The target is an adenylate cyclase, or possibly one domain of it, with this sequence: MAGAHDRRVDDHAKGRIISDAPLSRPVPVSLRYDPDSSPATVRFGFPGAVEWSFPRALLETGMRAPTRRGDIGVWPCGRVQTVVELHTGDGVTVVQFDTTALLRFLKHTYAASTSMTTH

The site spans β-strands bearing target W75, E85, V92 and V94, along with loops that include I18 to P22, P66 and G78.

The starting design, a helical minibinder of 71 residues, is: GLLEVLEILIEILKDIIEDEGSTDPLFYFFYNKLKSLYDEYIEDPNNIPVIKYAIRIIYLAIQFLKEYFNQ

Predicted starting complex, target first:
């Protein structure tokens, strides 16, 4: 009668924040997903307890072609990089990720979504 | 300055798009994004958020062009 317990995904990736000085700086970014979220929602955690939540579908679509929903834009930058734009009243934060790191995270979220009870 | 860099990049991207037709859609994306930022900058050259965003997009556009043509 025991079901699966914690199916949440908590991955990490290096993001490169594109800034004026220095031109880019690496930061650790938490990539989180709760399979019980509806609609399927991913959370990107940045240093300083800064977190952004958005639909997983936005990440999926934006990794193939530039896509924006609300304050979050996602677009592929060349063959191996993906850009996430975070729009605020103060400006736009531009973060570059290795596309393979985002794909690995997405694969983990798909696996977590399809997990079922033992039978 | 910023204005001259934007004008040069916009013209380079326009020439690539016109010469090659339907190429990598990222050429169209950068062209449209830089043109939009250029127009905002002309309207208010003291808009610091626009200036910063433009510099960030310029950086990525140059990296993209370098990778496309030199790698």
């Amino acid at each position: 009668m025991a079901g699966a317990h914690d199916r949440r995904v908590d991955d990490h990736a290096k993001g490169r924040i594109i800034s004026d000085a220095p031109l880019s700086r690496p930061v650790p970014v938490s990539l989180r997903y709760d399979p019980d979220s509806s609609p399927a929602t991913v959370r990107f955690g940045f240093p300083g307890a800064v977190e952004w939540s958005f639909p997983r579908a936005l990440l999926e679509t934006g990794m193939r072609a530039p896509t924006r929903r609300g304050d979050i834009g996602v677009w592929p930058c060349g063959r191996v990089q993906t850009v996430v734009e975070l729009h605020t009243g103060d400006g736009v934060t531009v973060v570059q990720f290795d596309t393979t790191a985002l794909l690995r995270f997405l694969k983990h979220t798909y696996a977590a979504s399809t997990s079922m009870t033992t039978h | 300055g910023l204005l001259e860099v934007l004008e040069i990049l916009i013209e380079i991207l326009k020439d690539i798009i016109e010469d090659e037709g339907s190429t990598d859609p990222l050429f169209y994306f950068f062209y449209n994004k830089l043109k939009s930022l250029y127009d905002e900058y002309i309207e208010d050259p003291n808009n610091i958020p626009v200036i910063k965003y433009a510099i960030r997009i310029i950086y990525l556009a140059i990296q993209f062009l370098k990778e496309y043509f030199n790698q």

Structures and binding outcomes alike come from computation, not measurement. Each design carries mutations in the binder and is compared with its parent, the best design so far.

The first design is K52E+F64Y. In helix 3, K52 lies against target D20 and F64 against target G78. The prediction makes this pair a loser by a wide margin. No reliable pose emerges, but repulsion between the new glutamate and target D20 may contribute.

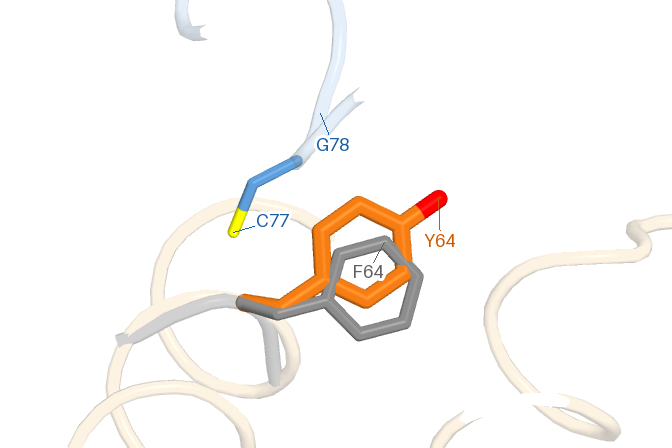
F64Y laid onto the parent's pose near target C77 and G78, with the old side chain gray, the new one orange and target residues blue. The close-ups each come from a single predicted structure, whose polar contacts are dashed; the text follows the consensus of the predictions, so the two can differ.

K52M+I57F replaces the same lysine and a helix 3 isoleucine that grazes target W75 and E85. Modelled with the target, this variant appears a much weaker binder and cannot be placed with confidence. Both designs so far remove a positive charge beside target D20, a possible common cause that neither isolates.

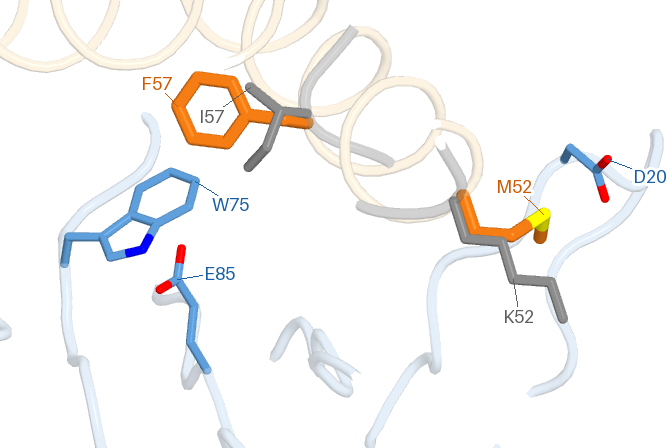
K52M and I57F with target D20, W75 and E85.

Y53E+R56W alters the middle of helix 3. Y53 hydrogen-bonds to target E85 and rests on V92 and V94, while R56 bonds to the backbone of target I18 and V92. The predicted interaction loses strength against the parent. The binder adopts a different pose, with E53 forming a salt bridge to target R16 and W56 meeting target Q96. These contacts apparently cannot replace the original ones.

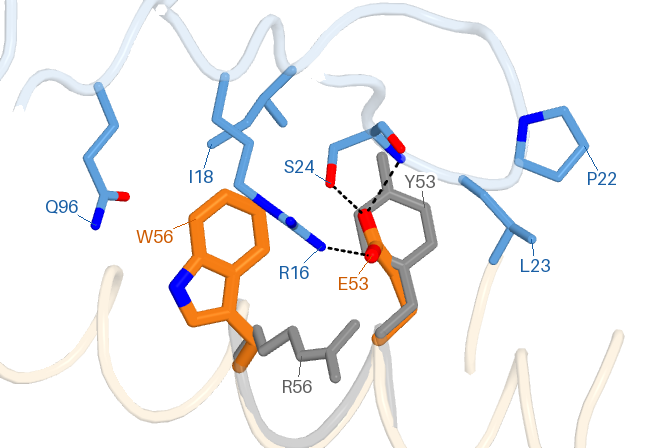
Y53E and R56W, with the parent laid onto the variant's pose, near target R16, L23, S24 and Q96.

Y53E+L60A changes that tyrosine together with L60, which contacts target I18, W75 and V83 from the same helix. With this pair, computed binding weakens sharply, and no dependable pose is found. Plausibly, glutamate repels target E85 while alanine leaves a hydrophobic patch uncovered.

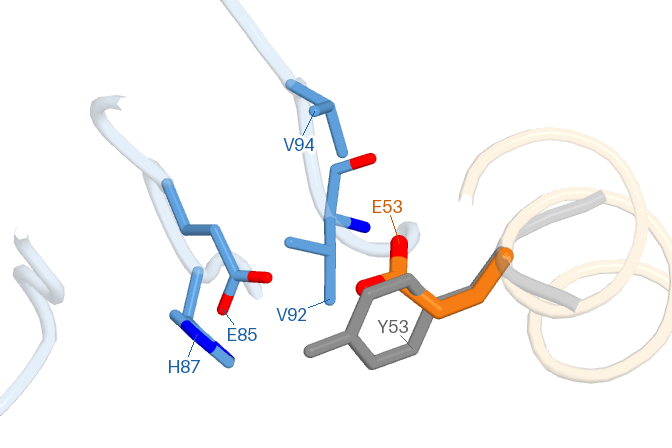
Y53E laid onto the parent's pose beside target E85, H87, V92 and V94.

F30H+R56K replaces a helix 2 ring resting on target W75 and the arginine that bonds to the target backbone. Grafting these onto the parent leaves its predicted grip about the same. H30 only brushes target W75, while K56 keeps the bond to target V92 and lies along I18, S19 and V94. Lysine seems able to cover much of arginine's role.

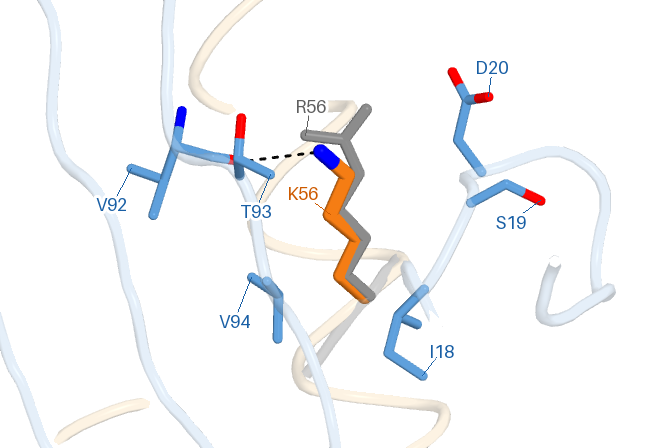
R56K with target I18, S19, V92 and V94.

F29M+F30N replaces both helix 2 rings that touch target W75, with F29 also reaching target P66. In terms of predicted binding, this is a step backward. M29 contacts target P66 and P76, and N30 has no lasting partner. Lost aromatic packing around the tryptophan probably outweighs a new salt bridge from binder D24 to target R79.

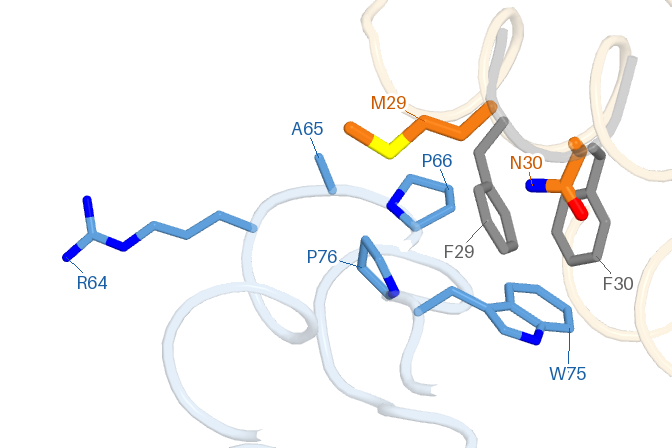
F29M and F30N, with the parent laid onto the variant's pose, near target P66, W75 and P76.

R56K+Y59K combines the earlier arginine mutation with one at Y59, which leans on target I18 from helix 3. The pair is a predicted winner and becomes the parent. K56 makes the same contacts as before, K59 hydrogen-bonds to the backbone of target S19 and A21, and binder I55 now meets target D20. Flexible lysines may fit this loop better, though neither mutation is tested alone.

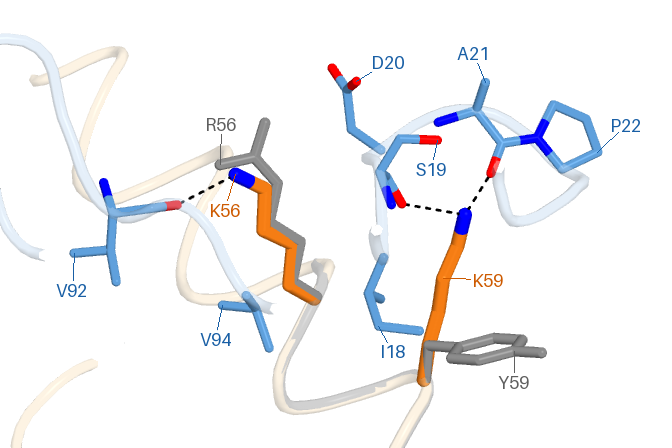
R56K and Y59K with target I18, S19, A21, V92 and V94.

K59S+F64S shortens that loop-bonding lysine and a phenylalanine now only skimming target G78. The modelled variant seems no different as a binder. S59 makes no persistent contact and S64 scarcely reaches target C77, which suggests that the K59 hydrogen bonds and the F64 ring are dispensable here.

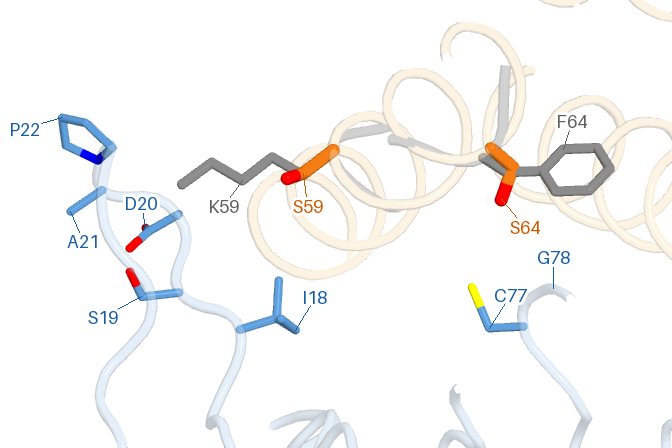
K59S and F64S with target S19, A21, C77 and G78.

T23K+L26Q changes a loop threonine with no stable target contact and a helix 2 leucine touching target W75, P76 and C77. The predicted interaction gains considerable strength, and this design becomes the parent. Q26 sits against target C77 and G78 and hydrogen-bonds to the G78 backbone, while binder I57 settles onto target W75. The new bond is a likely cause, although K23, which also lacks a partner, could act indirectly.

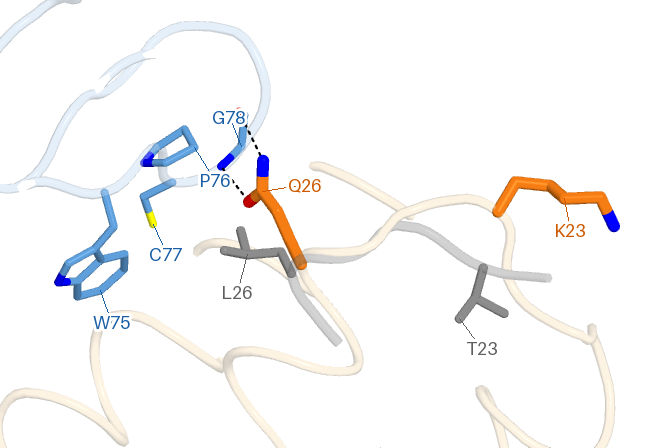
T23K and L26Q with target W75, P76, C77 and G78.

L9A+S36E alters positions in helices 1 and 2 that do not engage the target. With these mutations, predicted binding holds steady. Neither new residue makes a lasting contact, which probably explains the tolerance.

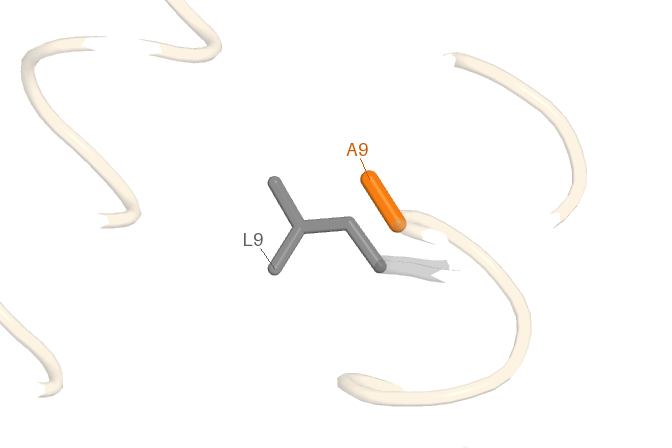
L9A, with no target residue near enough to draw.

P49N+K59N changes a helix 3 proline at the fringe of target D90 and G91, and the lysine contacting target I18, S19 and A21. Adding both to the parent leaves its modelled grip essentially unchanged. N49 meets target G91 and N59 keeps the backbone bond to target S19, again suggesting that position 59 need not be lysine.

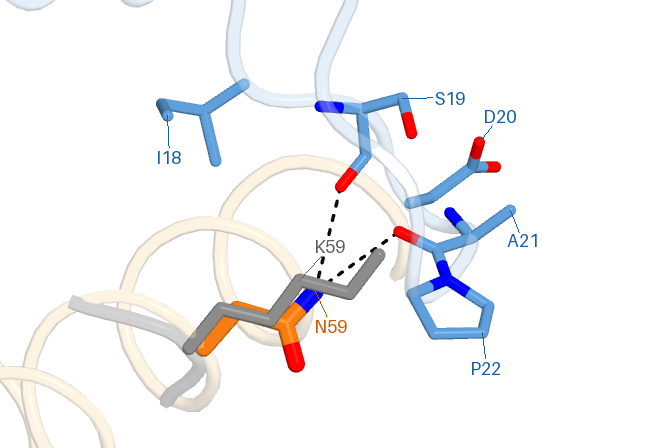
K59N with target I18 through P22.

E11S+I62P mutates residues in helices 1 and 3, neither in regular contact with the target. For computed binding, this is a setback. The new residues also stay off the target, but binder Q26 shifts from target C77 to P76. The contacts offer no clear explanation, though proline may distort helix 3.

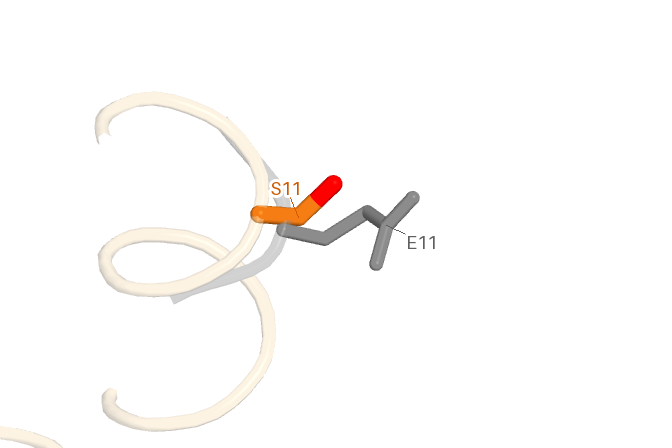
E11S, with no target residue within drawing range.

Q26F+Y53F replaces the side chains that hydrogen-bond to target G78 and E85, respectively. The prediction marks this pair a loser. F26 lies against target P76, G78 and R79, and F53 retains the tyrosine's packing, but both hydrogen bonds disappear. Either loss could account for the decline.

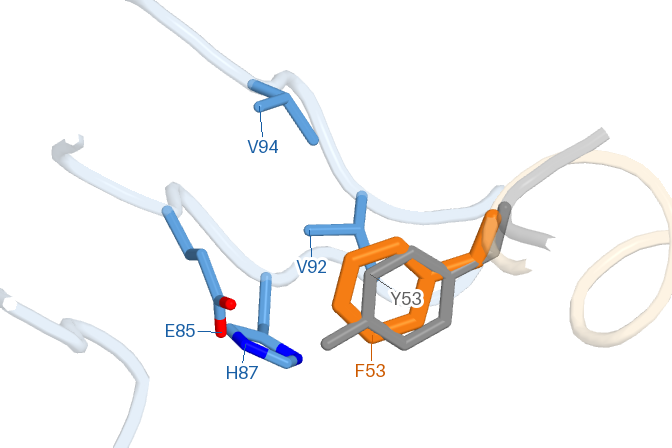
Y53F with target E85, H87, V92 and V94.

I55K+K59H changes the helix 3 isoleucine beside target D20 and the lysine bonded to the same loop. In the modelled complex, the variant appears to bind about as well as the parent. K55 touches target D20 without forming a salt bridge, and H59 retains only target I18. This edge of the interface seems permissive.

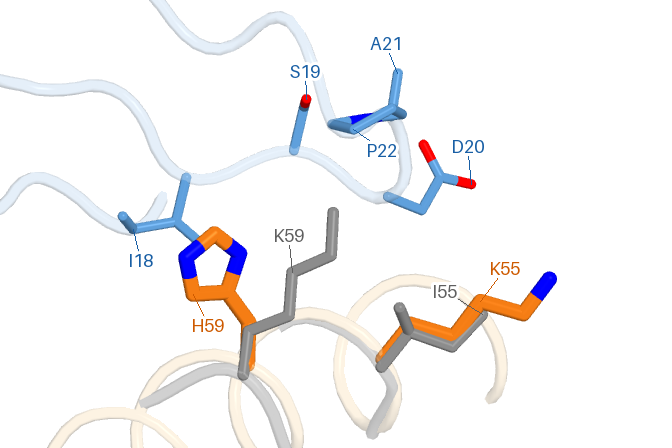
I55K and K59H with target I18 through P22.

F29L+Q63E replaces the ring on target P66 and W75 and a helix 3 glutamine hydrogen-bonded to target R16. The computed interaction loses strength. L29 keeps both partners and E63 forms a salt bridge with target R16, so the contacts do not explain the drop. Leucine may match proline and tryptophan less well than a flat ring does.

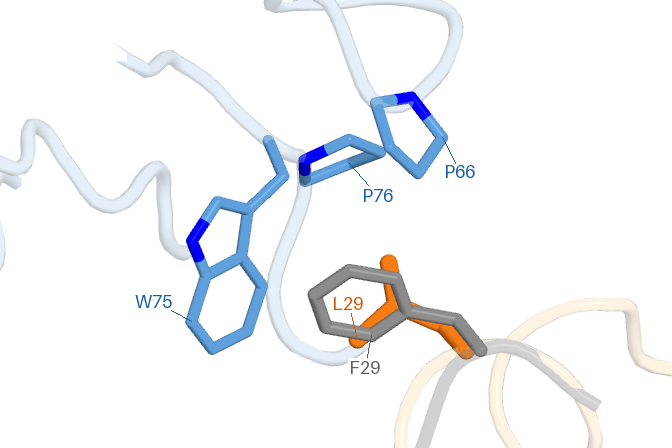
F29L with target P66, W75 and P76.

F29E+K59E puts acids in place of that same ring and the lysine bonded to target S19 and A21. With these mutations, predicted binding weakens. E29 keeps target P66 but loses W75, and E59 touches only target I18. Since other designs shed the lysine's bonds without evident cost, likelier causes are the missing ring or added negative charge near target D20.

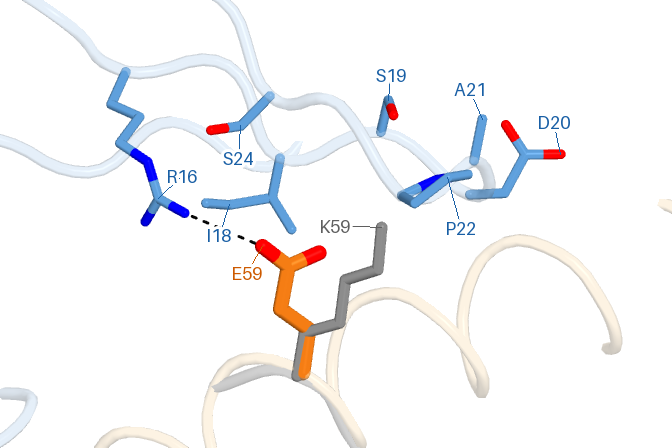
K59E with target R16, I18, S19, D20 and A21.

The best design overall carries T23K+L26Q+R56K+Y59K. Its interface is modelled with confidence, and it is predicted to bind far better than the start.

Its sequence is: GLLEVLEILIEILKDIIEDEGSKDPQFYFFYNKLKSLYDEYIEDPNNIPVIKYAIKIIKLAIQFLKEYFNQ

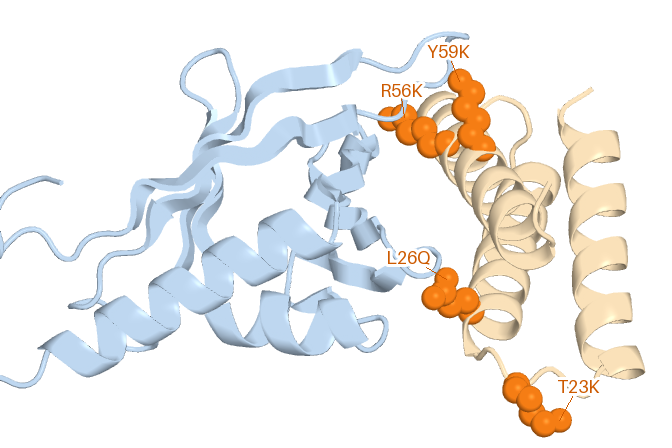
The whole final complex, with the target pale blue, the binder pale orange and side chains that differ from the start as orange spheres.

The predictions favor a binder that covers the hydrophobic surface around target W75 and I18 and places hydrogen bonds at its edges, although paired mutations leave individual roles inferred. On binder helix 2, this means glutamine at 26 for the target G78 backbone, aromatic rings at 29 and, less strictly, 30 against target W75, and K33, never varied, paired with target E85. On helix 3, it means lysine at 52 beside target D20, tyrosine at 53 bonded to target E85, a long hydrogen-bond donor such as lysine at 56 for the target V92 backbone, and aliphatic side chains at 57 and 60.

Binder positions 49, 55, 59 and 64 accept some polar replacements. The predictions disfavor designs that put acids at 52 or 53, remove the ring at 29, shrink L60, strip the hydrogen-bonding groups from 26 and 53 together, or introduce proline well inside helix 3.